User: The target is a barstar (barnase inhibitor) domain-containing protein from Pseudomonadota.

Target sequence: MKIGKRVKIDFSKIKTLDDFYTELSNLFGFPDFFGRNINALIDCFFSLRYPQDEMTKIHVTDSEYLLIELYHFSLATNEIKETLIVTIENVSFKCKEKGQEPSIVLLLK

Starting nanobody, numbered sequentially along the chain: AVQLQASGGGFVQPGGSLRLSCAASGFSFDFQDFGWFRQAPGKEREFVSYISGDDGSTYYADSVKGRFTISRDNSKNTVYLQMNSLRAEDTATYYCAKGWGLDDVLSPGSSGYWGQGTQVTVSS

Predicted structure:
């Protein structure tokens, strides 16, 4: 399985959970109706392998993963850290339920 | 919203120089990758140059190597393209783009974030 896309997130300028949802919305191109909560985020990230759902502007295939590079992650609030990690765990579980490898890999930079 | 605004184009004689700027907003700039592309009338958009946000590594199309220099200023959220020894074939609209990694900048149609272009015309 290979890298299909790379997304870089700089946590030094993300102060609130709302800022985090805004940064992700811009980087991934979430729709205007994005609910700005963890369940909405899980749905959007799971859609990375389902372009027909039109929940993101970027996608990967079943044989690829998205690499998210995390800069200054130690500066993120505990709420932001928890939101991200729990989201990725839930997305990976959904991939496993479909017999697929994880669609998202995190790298601390 | 993500915005990329290219500027600094103009008319210049062959052998002349121009410096293009690309002001970026709507996202955290410091580690992001950026590229320049150009499109002449009746031609496909072509890669010009790319800069990595991680280590500042730069990449150039063969047609511009040695003449063009890409750079960035993180304090101004701006990417630059210094164009020296300009030739008639450099005449094009120049676009800046936010990259999703090197392959995304180099792949036609893969970047979702293109700025408005700035016109460069090289003629005697």
């Amino acid at each position: 399985m290979k890298i299909g896309k790379r997304v870089k997130i700089d946590f030094s300028k993300i102060k609130t959970l709302d800022d985090f949802y805004t940064e992700l919305s811009n980087l991934f191109g979430f729709p205007d109706f994005f609910g700005r909560n963890i369940n909405a985020l899980i749905d959007c990230f799971f859609s990375l392998r389902y372009p027909q759902d039109e929940m993101t502007k970027i996608h990967v295939t079943d044989s690829e993963y998205l690499l998210i590079e995390l800069y200054h992650f130690s500066l993120a609030t505990n709420e932001i850290k928890e939101t991200l990690i729990v989201t990725i765990e839930n997305v990976s579980f959904k991939c496993k339920e479909k017999g697929q490898e994880p669609s998202i890999v995190l790298l601390l930079k | 919203a993500v915005q990329l605004q290219a500027s600094g184009g103009g008319f210049v004689q062959p052998g002349g120089s121009l410096r293009l700027s690309c002001a970026a907003s709507g996202f955290s700039f410091d580690f992001q990758d950026f590229g320049w592309f150009r499109q002449a009338p009746g031609k496909e958009r072509e890669f010009v140059s790319y800069i990595s946000g991680d280590d500042g590594s730069t990449y150039y199309a063969d047609s511009v190597k040695g003449r063009f220099t890409i750079s960035r200023d993180n304090s101004k959220n701006t990417v630059y393209l210094q164009m020296n020894s300009l030739r008639a074939e450099d005449t094009a609209t120049y676009y800046c783009a936010k990259g999703w990694g090197l392959d995304d900048v180099l792949s036609p149609g893969s970047s979702g974030y293109w700025g408005q272009g700035t016109q460069v015309t090289v003629s005697s």

Reply: All structures and binding effects here are computed predictions, not measurements.

User: What do D54E and W100Q do to the nanobody?

Reply: In CDR2, D54 forms salt bridges with target K8 and K109 and hydrogen-bonds to Y71. In CDR3, W100 pairs backbones with target R6 and rests against V7 and I58. The mutant ranks far lower than the start, with no reliable placement on the target. Glutamine may give up useful hydrophobic packing, though either substitution could be responsible.

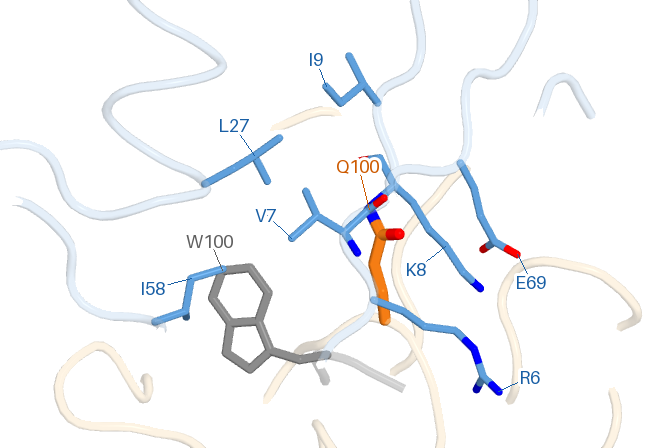
W100Q overlaid on the earlier pose near target R6, V7 and I58, with the old side chain gray, the new one orange and target residues blue. Throughout, dashed lines are the polar contacts of just the one model drawn; only those that persist from model to model count as bonds in the text.

User: What about D30Y with Q32E?

Reply: In CDR1, D30 forms a salt bridge with target K13, close to the like-charged D10, while Q32 hydrogen-bonds to the target's K8 backbone. The predicted loss is large, and the new contacts are uncertain. Removing the bridge could hurt, as could replacing an amide with a carboxylate that cannot donate hydrogen bonds.

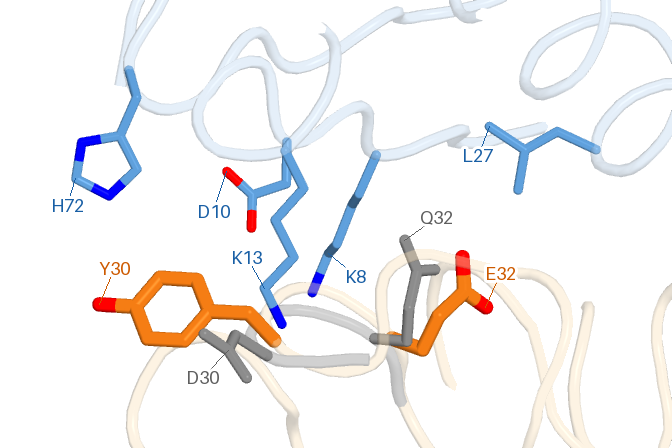
D30Y and Q32E overlaid on the earlier pose near target K8, D10 and K13.

User: And D33Y with W100L?

Reply: D33 in CDR1 pairs with the charge of target K8, and W100 lies against target V7 and I58. This ranks far lower, without a dependable pose. Losing the charge, the aromatic ring or both may explain it.

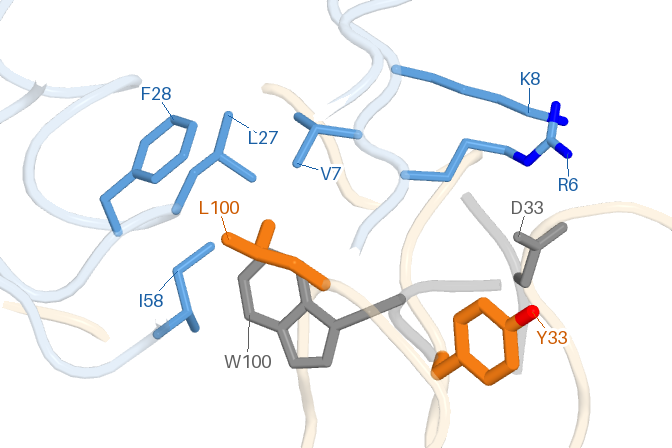
W100L and D33Y with target V7, K8 and I58.

User: What does Y113Q do alone?

Reply: Y113 in CDR3 hydrogen-bonds to the backbone of target N26. Replacing it brings a large predicted loss and an unresolved pose. Glutamine can hydrogen-bond too, so tyrosine's reach or ring probably matters.

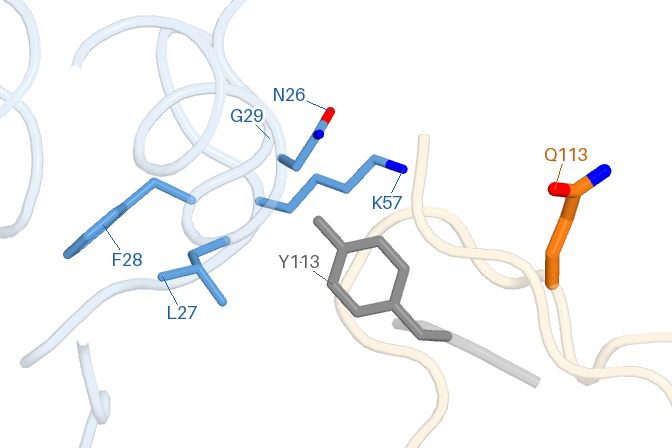
Y113Q overlaid on the earlier pose near target N26, L27 and K57.

User: How does F31D fare?

Reply: F31 in CDR1 touches target D10, Y71 and H72, and its backbone hydrogen-bonds to target K8. The mutant ranks far lower. Its contacts are unclear, but aspartate plausibly removes packing surface while bringing negative charge beside target D10.

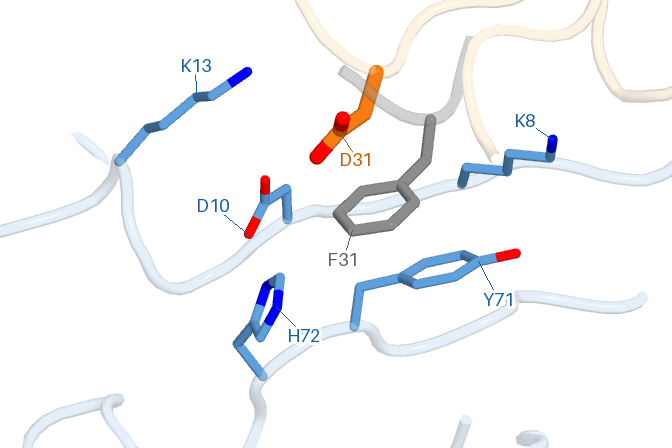
F31D with target D10, Y71 and H72.

User: What about F27Y with F31W?

Reply: F27 in CDR1 only grazes target E23, while F31 sits against target D10, Y71 and H72. The result is a large predicted loss, with no trustworthy pose. Both side chains grow, so crowding is possible at either position.

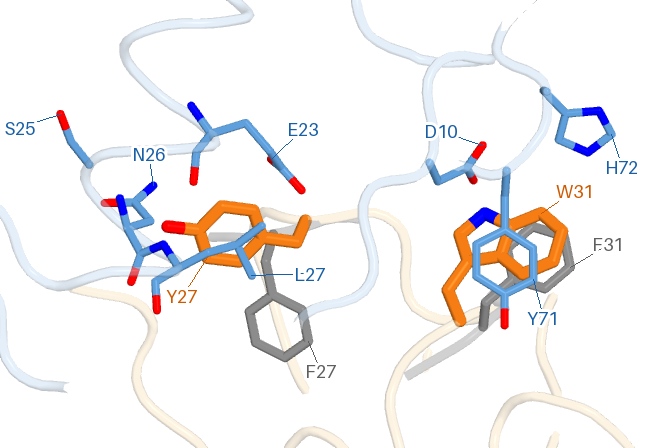
F31W and F27Y overlaid on the earlier pose near target D10, E23 and Y71.

User: And F31W with K98V?

Reply: F31 has those same contacts, and K98 in CDR3 just brushes target L27. This ranks lower and cannot be placed reliably. Tryptophan may fit poorly at position 31, although neither mutant containing it isolates its effect.

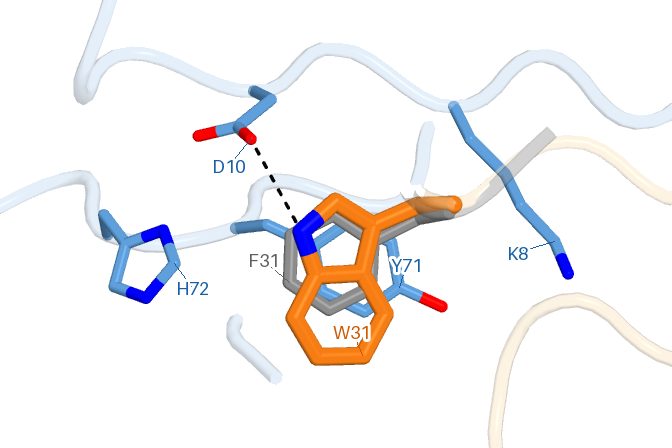
F31W with target D10, Y71 and H72.

User: What happens with D54Q and D104Y?

Reply: D54 engages target K8, K109 and Y71, and D104 in CDR3 leans on target K5. The pair gives a predicted loss, leaving the geometry uncertain. Each removes an acid near a target lysine, which may reduce electrostatic attraction.

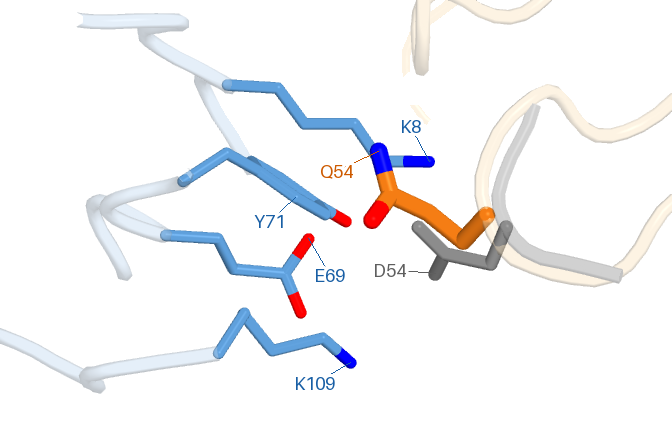
D54Q overlaid on the earlier pose near target K8, Y71 and K109.

User: How about G26P with D54A?

Reply: The backbone of G26 in CDR1 hydrogen-bonds to target N26, and D54 bridges to target K8 and K109. The mutant ranks far lower, with no settled pose. Proline could distort the loop, and alanine cannot form salt bridges, but their effects cannot be separated.

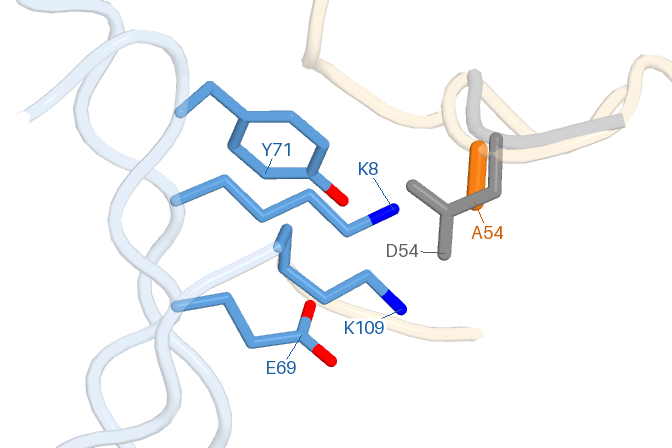
D54A overlaid on the earlier pose near target K8, Y71 and K109.

User: What does Q32S do?

Reply: Q32 hydrogen-bonds to the target's K8 backbone. This substitution alone causes a large predicted loss. The new contacts are unknown, but serine is probably too short to make that bond.

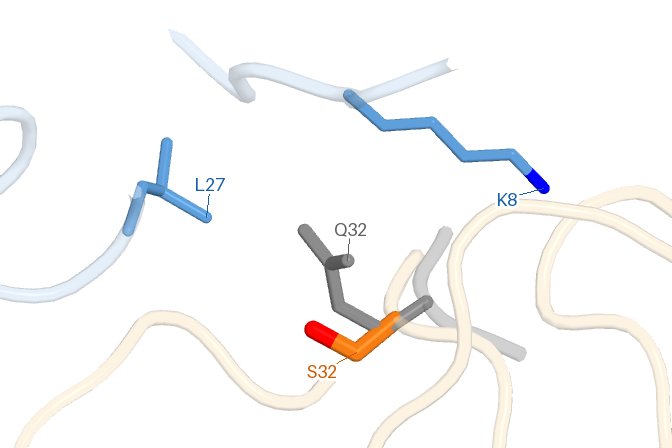
Q32S with target K8 and L27.

User: And F31I?

Reply: F31 lies against target D10, Y71 and H72. Isoleucine ranks lower, so the start remains the best design so far. The pose is uncertain, but the smaller, branched side chain may give up packing that this design depends on.

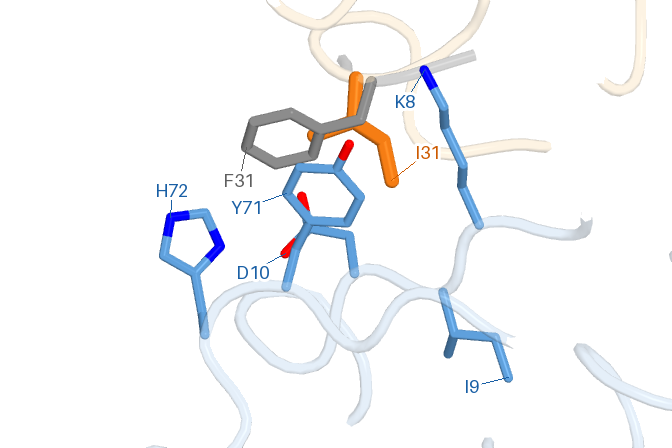
F31I with target D10, Y71 and H72.

User: What about S52D?

Reply: S52 in CDR2 has no consistent contact with the target. The mutant ranks far higher and becomes the best design so far, carrying S52D forward. D52 forms a salt bridge with target K8. Binder D54 gives up its own bridge to that lysine, settles against target Y71 and no longer sits close to the like-charged target E69. The added acid probably helps both by pairing with the lysine and by letting D54 escape repulsion.

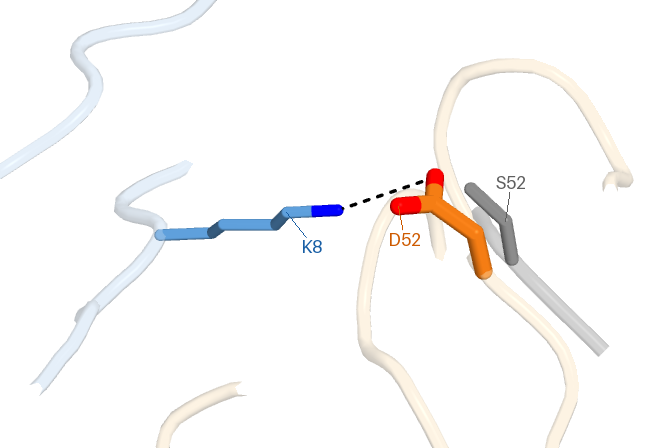
S52D with target K8.

User: How does V105A compare with that design?

Reply: V105 in CDR3 makes no lasting target contact. The ranking is essentially unchanged, and the substitution is not kept. Alanine makes none either, which likely explains the indifference.

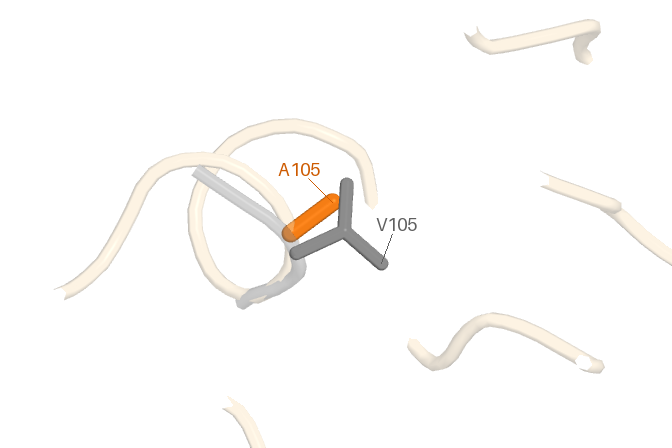
V105A, with no target residue close enough to draw.

User: What do W100F and G109N do?

Reply: In the best design so far, W100 touches target K5, R6, K57 and I58, pairs backbones with R6 and hydrogen-bonds to the L27 backbone. Binder G109, also in CDR3, has no stable contact. The pair brings a predicted gain, and both substitutions are carried forward.

F100 keeps the backbone pairing and fits against target K5, V7 and I58, without the bond to L27. N109 only skims target K5, while binder S111 gains a hydrogen bond to that lysine. A smaller ring may suit this patch, or N109 may shift the loop, so neither gets sole credit.

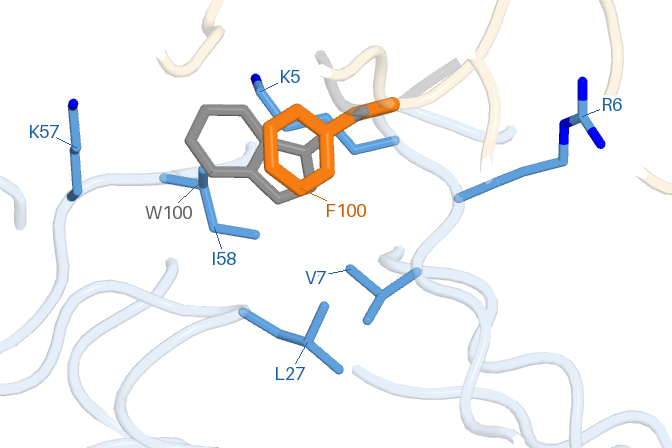
W100F with target K5, R6, V7 and I58.

User: What does F31I do in this background?

Reply: F31 still meets target D10, Y71 and H72, with its backbone bonded to K8. This time the mutant ranks about level, and F31 stays. I31 retains the backbone bond and touches target K8, D10 and Y71. Binder S28 loses a hydrogen bond to target D10, while binder D30 is no longer close to that like charge. These changes may offset each other, or the improved interface elsewhere may now tolerate isoleucine.

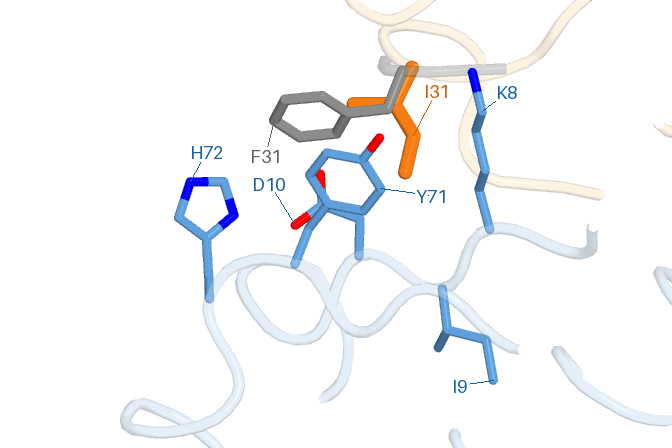
F31I with target K8, D10, Y71 and H72.

User: How about S28H with D33W?

Reply: S28 in CDR1 hydrogen-bonds to target D10 and, through its backbone, to target E23. Binder D33 bridges to target K8. The predicted loss is large, with no clear pose. Bulky rings could disrupt either set of polar contacts.

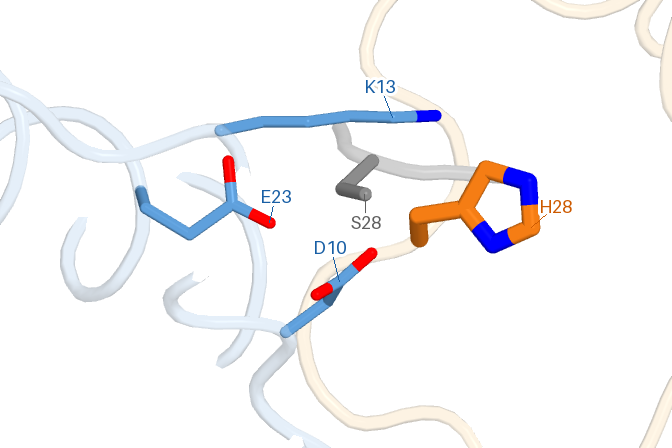
S28H overlaid on the earlier pose near target D10, K13 and E23.

User: And D33W with Y113H?

Reply: D33 pairs with target K8. Y113 now hydrogen-bonds to the backbones of target N26, L27 and G29 and rests against L27 and K57. This mutant ranks far lower and lacks a reliable placement. Tryptophan removes the charge and histidine has less reach than tyrosine, so either may contribute.

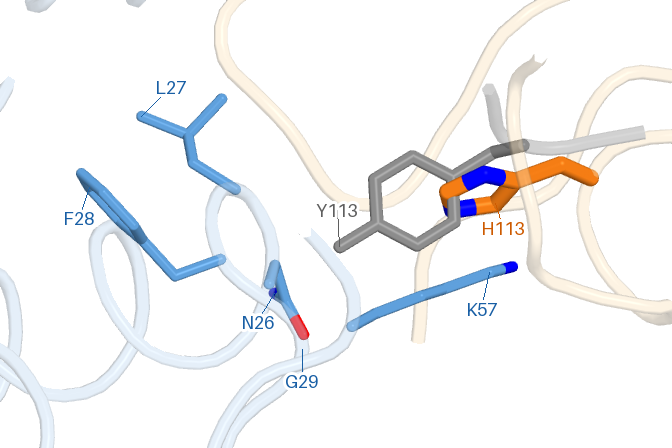
Y113H overlaid on the earlier pose near target N26, L27, G29 and K57.

User: Which design is best overall?

Reply: The one carrying S52D, W100F and G109N ranks far higher than the start and has a confidently predicted interface.

Its sequence: AVQLQASGGGFVQPGGSLRLSCAASGFSFDFQDFGWFRQAPGKEREFVSYIDGDDGSTYYADSVKGRFTISRDNSKNTVYLQMNSLRAEDTATYYCAKGFGLDDVLSPNSSGYWGQGTQVTVSS

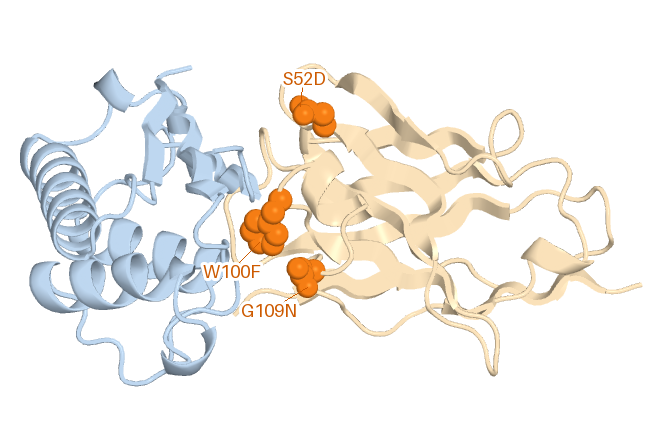
The final complex, with the target pale blue, the binder pale orange and side chains that differ from the start as orange spheres.

User: What does this target want from a binder?

Reply: The predictions favor acids facing its lysines: binder D33 and D52 at target K8, D54 at K109, D30 at K13 and D104 at K5. The evidence is clearest for D52, whose effect is seen alone.

They also favor side chains that reach the target's backbone, namely binder Q32 and Y113. Binder position 31 suits a hydrophobic residue against target Y71, with phenylalanine most dependable and isoleucine tolerated in the improved background. Position 100 suits an aromatic ring near target V7 and I58, with F100 alongside N109 ranking highest.

The predictions argue against an acid at binder position 31 and against shortening Q32 or Y113. Less certainly, because those substitutions come in pairs, they disfavor tryptophan at 31, bulky rings at 33, replacing D54 and losing the aromatic ring at 100.